User: The target is a bacterial T6SS transcription factor RovC-like DNA binding domain-containing protein, possibly just one domain of it: MRVTISSLQDVPPQGAVVTEYDRRHMTQYMRLLDAAGEGASWQEAAQIILGLDAQKEPERVRLVHDAHLERARWLSSEGYRQLAAGRTG

The starting binder is an antibody Fv: VH: EVQLVQSGAEVKKPGASVKVSCKASGYTITDYLMHWVRQAPGQGLEWIGYIFTRLGTTTYRRKFQGRVTMTADTSTSTVYMELSSLRSEDTAVYYCARGDLSSLALDYWGQGTLVTVSS VL: DVQVTQSPSSLSASVGDRVTITCRSSQSHPGILGKPFISWYLHKPGKAPQLLIYENSNRASGVPDRFSGSGSGTDFTLTISSLQPEDFATYYCQQNRLKSVTFGQGTKVEIK

Where does it sit?

Model: On a mostly helical site. The structures and binding outcomes here are all computed predictions, not measurements. H: and L: mark the binder's heavy and light chains, and target residues have no prefix. Numbering runs sequentially along each chain, without an antibody scheme.

CDR-L1 covers a hydrophobic patch around Met26, Met30, Leu75 and Tyr80. CDR-L3 meets the acidic Glu38 and Glu44, CDR-H2 rests against Gln47 and Ile48, and CDR-H3 reaches Arg31. Each mutant is compared with the running best, initially this design.

User: Weaker or stronger: the binder with L:P30V and L:R97I?

Model: Much weaker, by prediction. L:Pro30 in CDR-L1 only grazes Met30, while L:Arg97 in CDR-L3 lies against Glu38. The mutant cannot be placed reliably. Removing a positive charge beside an acid may hurt, as may losing proline's rigidity, but the effects cannot be separated.

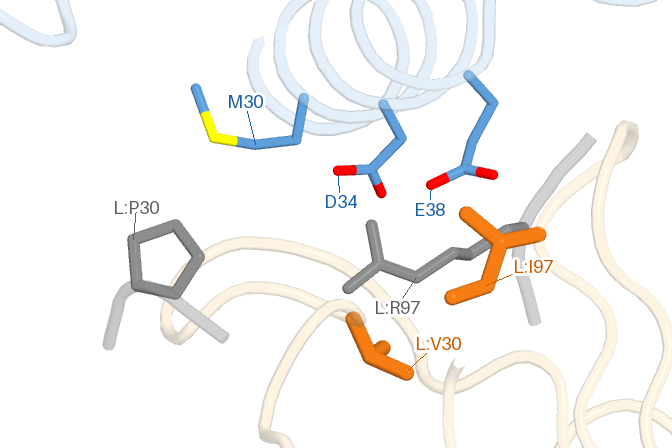
L:R97I and L:P30V near Met30, Asp34 and Glu38, with old side chains gray, new ones orange and target residues blue. In every panel, a dashed line is a polar contact in that particular model; some don't hold up in repeat predictions, and the text doesn't count them.

User: Pick the word for binding with L:L33H and L:F37R: stronger or weaker?

Model: Far weaker, as modelled. In CDR-L1, L:Leu33 nestles among Met26, Met30, Leu75, Ser76 and Tyr80, and L:Phe37 covers Thr27, Met30 and Arg31. No dependable pose emerges. Polar replacements probably suit this greasy surface poorly, and the new arginine could repel Arg31.

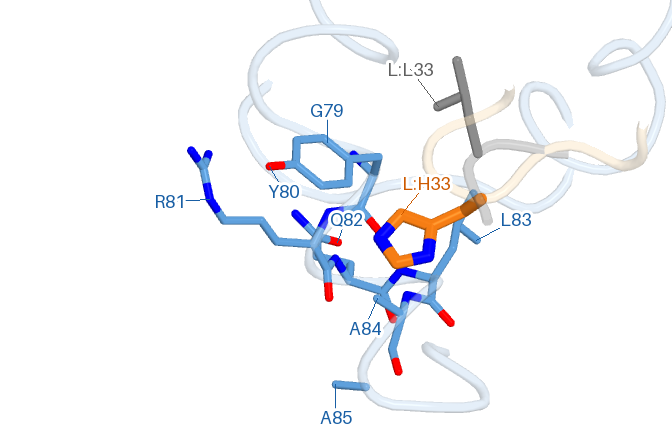
L:L33H laid onto the earlier pose, with the target stretch from Gly79 to Ala85.

User: Report the expected outcome of L:L33I relative to the running best.

Model: Likely comparable, so it is not kept. Isoleucine holds on to Met26 and Leu75 but gives up Met30, Ser76 and Tyr80. Elsewhere, L:Arg97 gains Asp34, and H:Leu101 loses its backbone hydrogen bond to Arg31. A different hydrophobic shape seems tolerable here.

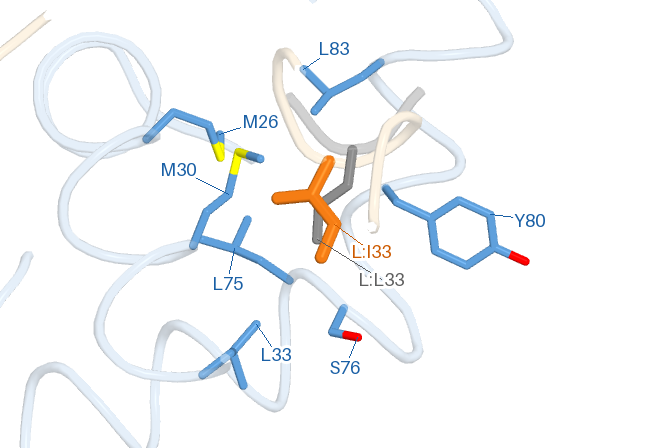
L:L33I among Met26, Met30, Leu75, Ser76 and Tyr80.

User: Weaker or stronger with H:F52N?

Model: Neither, in the prediction. H:Phe52 in CDR-H2 leans on Gln47 and Ile48, whereas asparagine hydrogen-bonds to Gln47. The H:Leu101 backbone bond to Arg31 also goes. The new polar contact may offset the lost packing. The starting design stays.

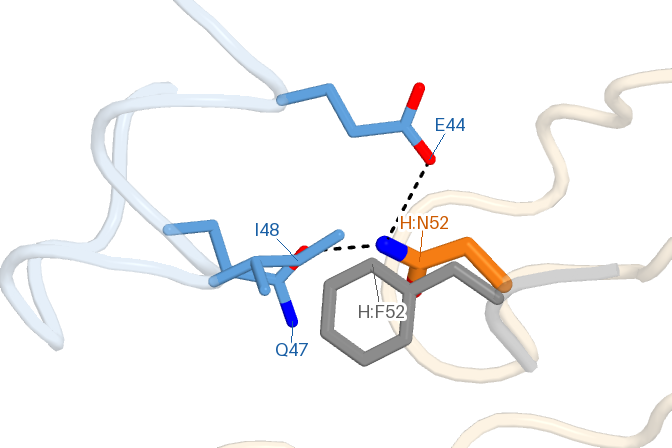
H:F52N near Glu44, Gln47 and Ile48, with the old binder laid onto the new pose.

User: Which word fits H:S102G with L:P30T: stronger or weaker?

Model: Stronger, as predicted binding goes, and both edits enter the running best. H:Ser102 in CDR-H3 only brushes Met1, while glycine makes a backbone hydrogen bond to Arg31. L:Thr30 has no lasting contact in place of proline's faint one with Met30. Glycine's flexibility may help the backbone face Arg31, though either edit could be responsible.

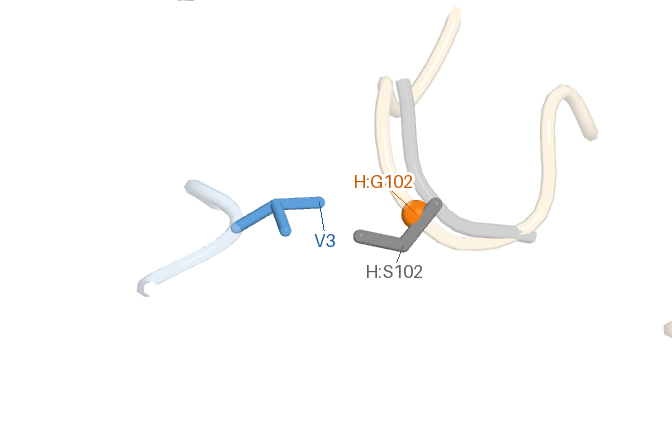
H:S102G near Val3, with the old binder laid onto the new pose.

User: What is expected of L:N96S with L:R97Y against the new running best?

Model: Likely severely impaired. In this design's CDR-L3, L:Arg97 forms salt bridges with Asp34 and Glu38, and L:Asn96 hardly reaches Arg31. The mutant's placement is uncertain. Tyrosine cannot supply the charge those acids favor, which is a plausible cause, although the serine may contribute.

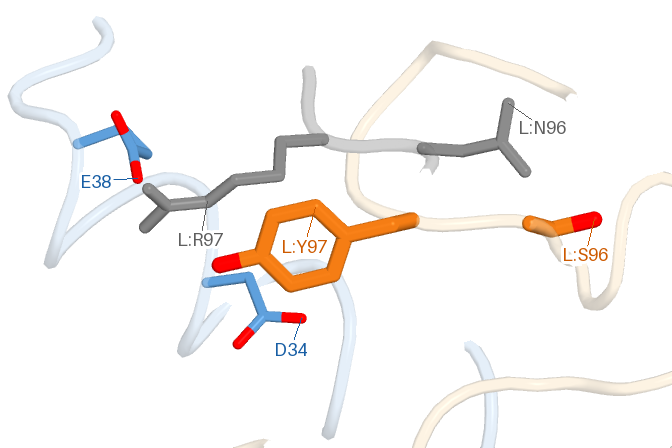
L:R97Y and L:N96S beside Asp34 and Glu38.

User: Weaker or stronger: H:L101F with L:E55Y?

Model: Predicted to be much weaker. H:Leu101 in CDR-H3 rests on Ile48, and L:Glu55 in CDR-L2 sits at the fringe of Thr27 and Arg31. Without a trustworthy pose, the cause is unclear. The rings may crowd the interface, and a negative charge near Arg31 disappears.

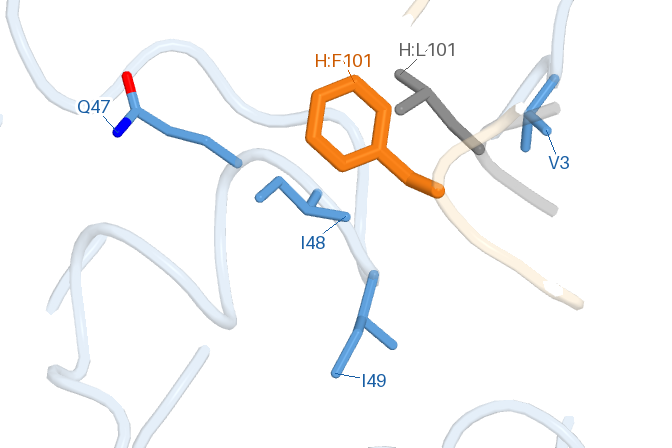
H:L101F laid onto the earlier pose, near Val3, Gln47, Ile48 and Ile49.

User: Choose for H:Y32K with H:L104K: stronger or weaker?

Model: Weaker, as computed. H:Tyr32 in CDR-H1 touches Met1, but lysine there finds no stable partner. In CDR-H3, H:Leu104 lies along Arg31, and its replacement puts a positive charge close to that arginine. Repulsion and lost packing may both contribute.

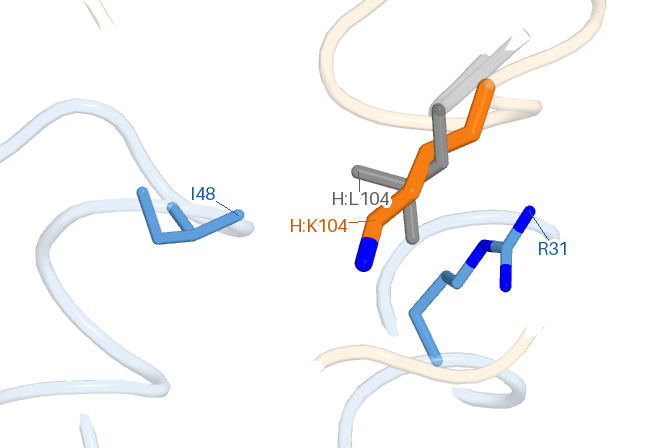
H:L104K beside Arg31 and Ile48.

User: Give the expected outcome of H:S103Q relative to the running best.

Model: Likely comparable, and it is not carried forward. H:Ser103 in CDR-H3 bonds to Arg31 through its backbone, while glutamine makes no persistent contact. That bond seems dispensable, perhaps because neighboring residues also engage Arg31.

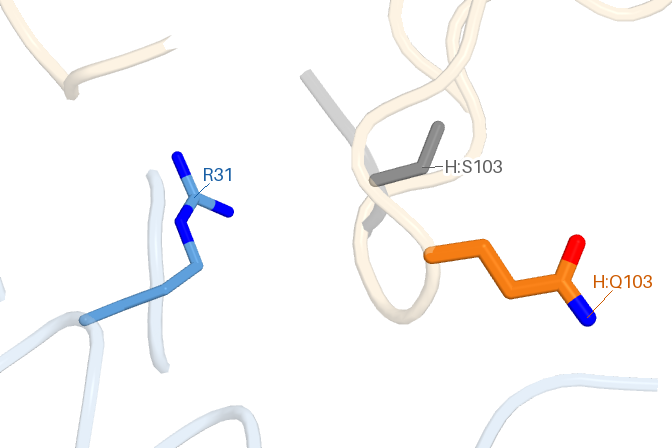
H:S103Q beside Arg31.

User: Weaker or stronger with H:L101W?

Model: Weaker, the prediction says. Leucine touches Ile48, and tryptophan extends this to Ile49, Leu50 and Gly51, while L:Leu98 loses Ala45. The contacts alone do not explain the decline. A large ring may fit here only with strain, so touching more of the target need not help.

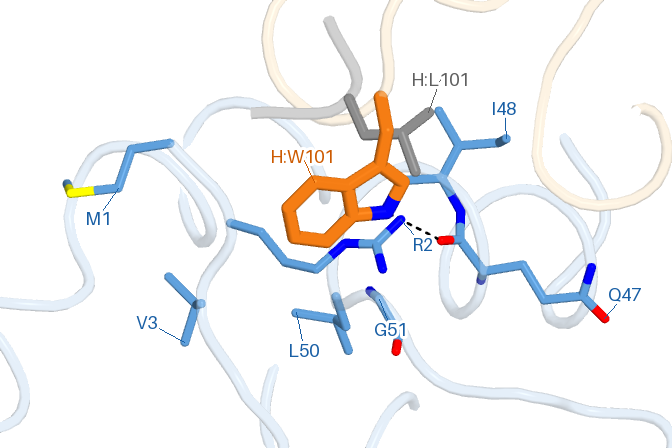
H:L101W with Met1, Gln47, Ile48, Leu50 and Gly51.

User: Pick the word for H:S103Y with L:L98F: stronger or weaker?

Model: Weaker, as modelled. H:Tyr103 loses the backbone bond to Arg31 and merely skims Met1. L:Leu98 in CDR-L3 sits among Ala35, Glu44, Ala45 and Ile48. Phenylalanine also reaches Asp34, Ala40 and Ile49, but the backbone bonds from this position and L:Ser100 to Glu38 vanish. So does the packing of H:Leu33 against Ile48 and L:Lys99 against Glu44. The ring may lever CDR-L3 out of position, though the tyrosine could share the blame.

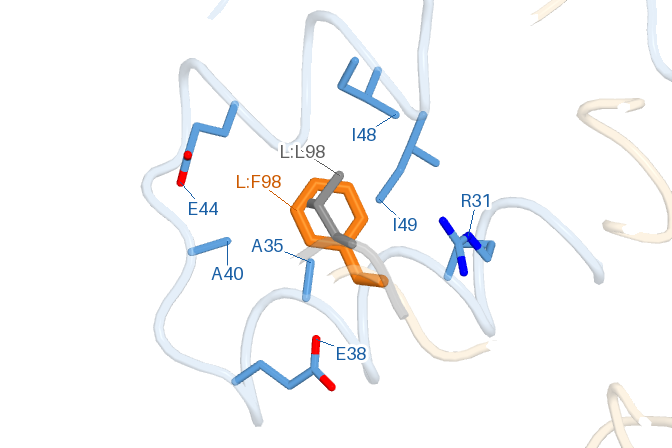
L:L98F among Ala35, Glu38, Ala40, Glu44, Ile48 and Ile49.

User: Report the expected outcome of L:N96W with L:L98M.

Model: Likely far below the running best. L:Asn96 has only marginal contact with Arg31, while L:Leu98 fills the space between Ala35 and Ile48 and bonds to Glu38 through its backbone. No convincing arrangement is found for the mutant. Tryptophan may be too bulky, or flexible methionine may seat the loop less well.

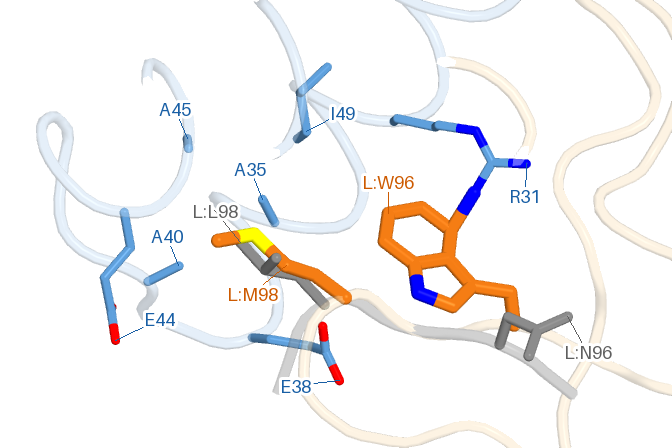
L:L98M and L:N96W near Arg31, Ala35, Glu38 and Glu44.

User: Weaker or stronger: L:L33D with L:F37L?

Model: Much weaker, by prediction. L:Leu33 now contacts Met26, Met30, Leu75, Ser76 and the target's own Leu33, while L:Phe37 still covers Thr27, Met30 and Arg31. The mutant's pose is unresolved. Burying aspartate's charge in that patch is probably costly, and leucine offers less surface than phenylalanine.

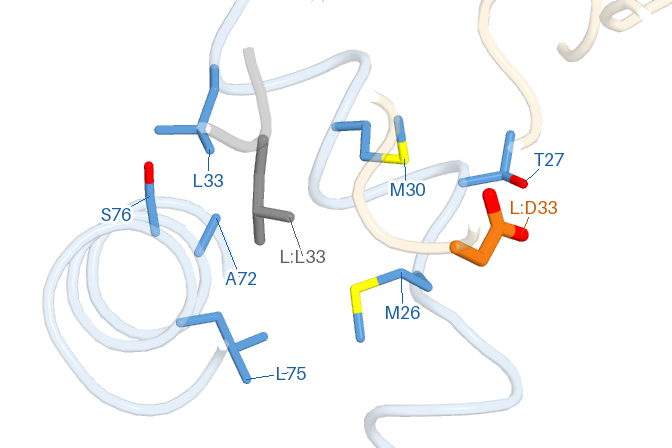
L:L33D laid onto the earlier pose, near Met26, Met30, Leu75 and Ser76.

User: Which word fits H:L101K with L:L98V: stronger or weaker?

Model: Neither; predicted binding is about equal, so the running best stands. Lysine keeps little of leucine's contact with Ile48. Valine retains Ala35 and the backbone bond to Glu38, trading its other contacts for Ala40 and Ile49.

The pose also shifts. The H:Thr30 backbone bonds to Gln47, H:Tyr50 bonds to Glu44, and H:Phe52 swaps Ile48 for Gln43, while H:Leu55 and L:Lys99 stop packing against Gln47 and Glu44, respectively. Gains and losses apparently cancel.

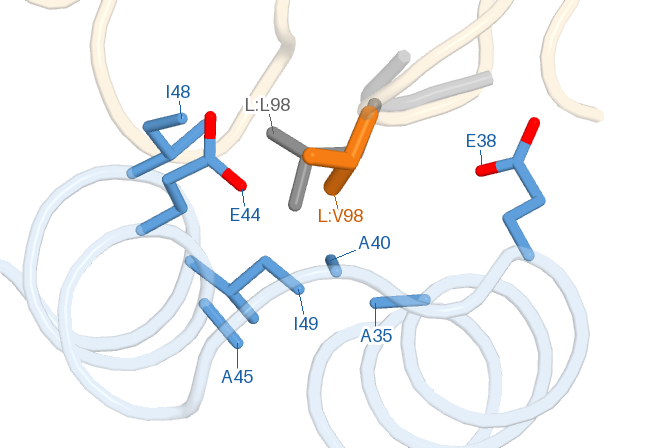
L:L98V among Ala35, Glu38, Ala40, Ile48 and Ile49.

User: What is expected of H:D100E relative to the running best?

Model: Likely improved, and it is carried forward. Aspartate in CDR-H3 lies against Met1, whereas glutamate lies against Arg2. L:Lys99 loses its packing with Glu44. The longer side chain may bring its negative charge nearer Arg2, although no salt bridge appears.

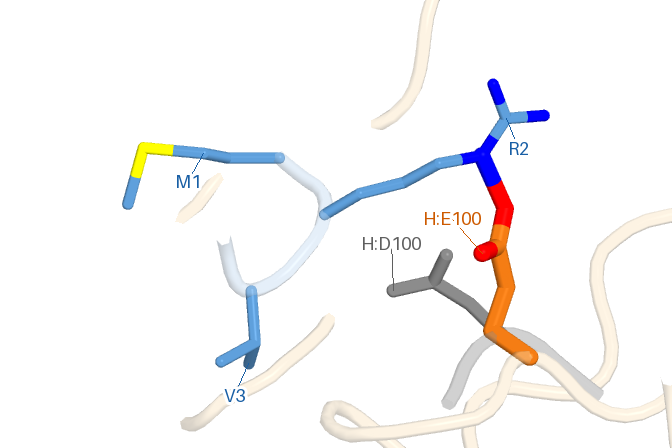
H:D100E beside Met1, Arg2 and Val3.

User: Weaker or stronger: H:S103T with L:I32L?

Model: Stronger, as computed, and both join the running best. H:Thr103 preserves the backbone bond to Arg31 and adds contact with Met1. In CDR-L1, L:Ile32 touches Tyr80, but leucine settles among Met26, Met30, Leu75 and Ser76, with a backbone hydrogen bond to Ser76. Branching farther from the backbone may let it enter the patch, though this pairing does not isolate its share.

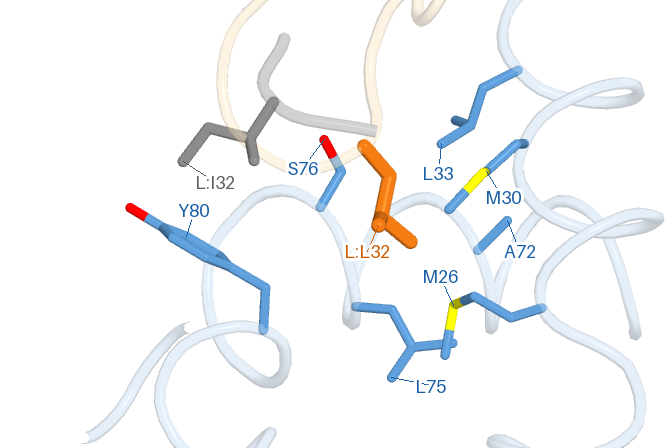
L:I32L with Met26, Met30, Leu75, Ser76 and Tyr80.

User: Choose for L:L32N: stronger or weaker?

Model: Far weaker, in the prediction. Asparagine bonds to the Ser76 backbone and touches Tyr80, but abandons Met26, Met30 and Leu75. L:Thr30 and L:Leu33 pick up Met30. Also lost are H:Leu55's contact with Gln55, L:Gln27's hydrogen bond to Asp34 and L:Glu55's salt bridge with Arg31. Since asparagine is close to leucine in size, this single edit suggests that hydrophobic character matters here.

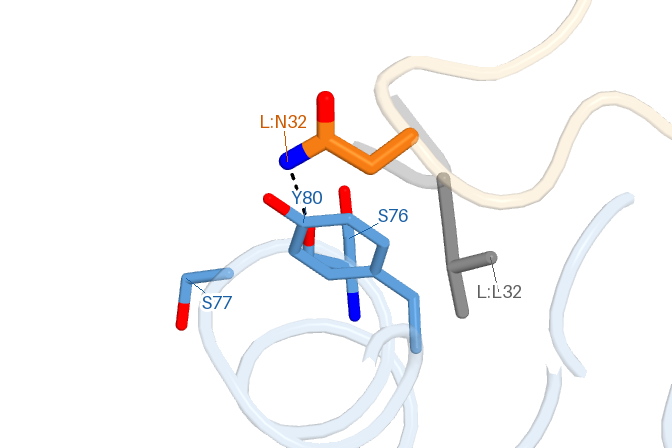
L:L32N near Ser76, Ser77 and Tyr80, with the old binder laid onto the new pose.

User: Report the expected outcome of H:E100D with L:L32I.

Model: Likely greatly impaired relative to the running best. Both edits restore starting residues. Isoleucine retreats from the Met26, Met30 and Leu75 patch to Tyr80 and loses the Ser76 bond. H:Glu100 by now only grazes Met1, and aspartate only grazes Arg2. H:Tyr50 loses Ile48, H:Leu55 loses Gln55, and the bond between the H:Gly102 and Ile48 backbones breaks. The contacts point toward the light-chain edit, but glutamate helps on its own in an earlier mutant, so both may count.

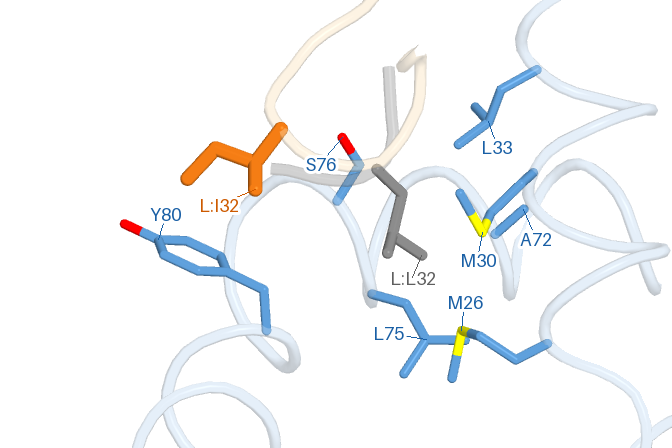
L:L32I with Met26, Met30, Leu75, Ser76 and Tyr80.

User: Which design is best overall?

Model: The one carrying H:D100E, H:S102G, H:S103T, L:P30T and L:I32L. It is predicted to bind far better than the start, with a confidently modelled interface.

Its sequence: VH: EVQLVQSGAEVKKPGASVKVSCKASGYTITDYLMHWVRQAPGQGLEWIGYIFTRLGTTTYRRKFQGRVTMTADTSTSTVYMELSSLRSEDTAVYYCARGELGTLALDYWGQGTLVTVSS VL: DVQVTQSPSSLSASVGDRVTITCRSSQSHTGLLGKPFISWYLHKPGKAPQLLIYENSNRASGVPDRFSGSGSGTDFTLTISSLQPEDFATYYCQQNRLKSVTFGQGTKVEIK

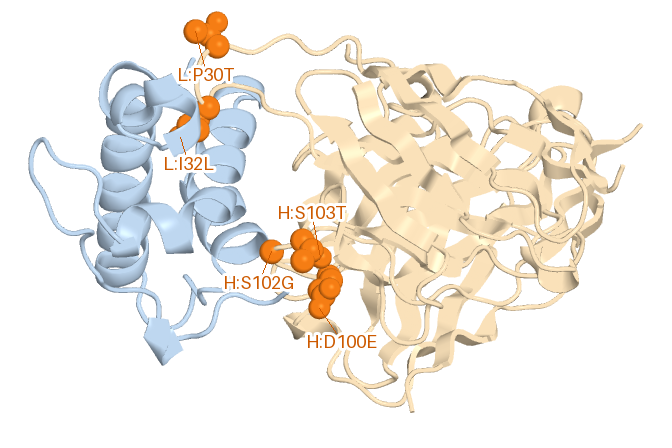
The final complex, with the target pale blue, the binder pale orange and side chains that differ from the start as orange spheres.

User: What does this target want from a binder?

Model: The predictions favor a hydrophobic CDR-L1, with L:Leu32 against Met26, Met30 and Leu75, an aliphatic neighbor such as L:Leu33, and L:Phe37 over Thr27, Met30 and Arg31. In CDR-L3 they favor positive charge, with L:Arg97 facing Asp34 and Glu38 and L:Lys99 facing Glu44. Between them belongs a modest aliphatic residue such as L:Leu98, with the loop's backbone bonded to Glu38.

In CDR-H3 they favor H:Glu100 over aspartate, and small residues such as H:Gly102 and H:Thr103 that offer their backbones to Arg31. H:Leu104 and the acidic L:Glu55 also meet that arginine, while H:Leu33, H:Tyr50, H:Phe52 and H:Leu101 surround Ile48.

They disfavor asparagine in place of L:Leu32 and tryptophan in place of H:Leu101. Less certainly, because the evidence comes from paired edits, they also disfavor polar replacements for L:Leu33, positive charge near Arg31, loss of L:Arg97's charge and bulky rings in CDR-L3.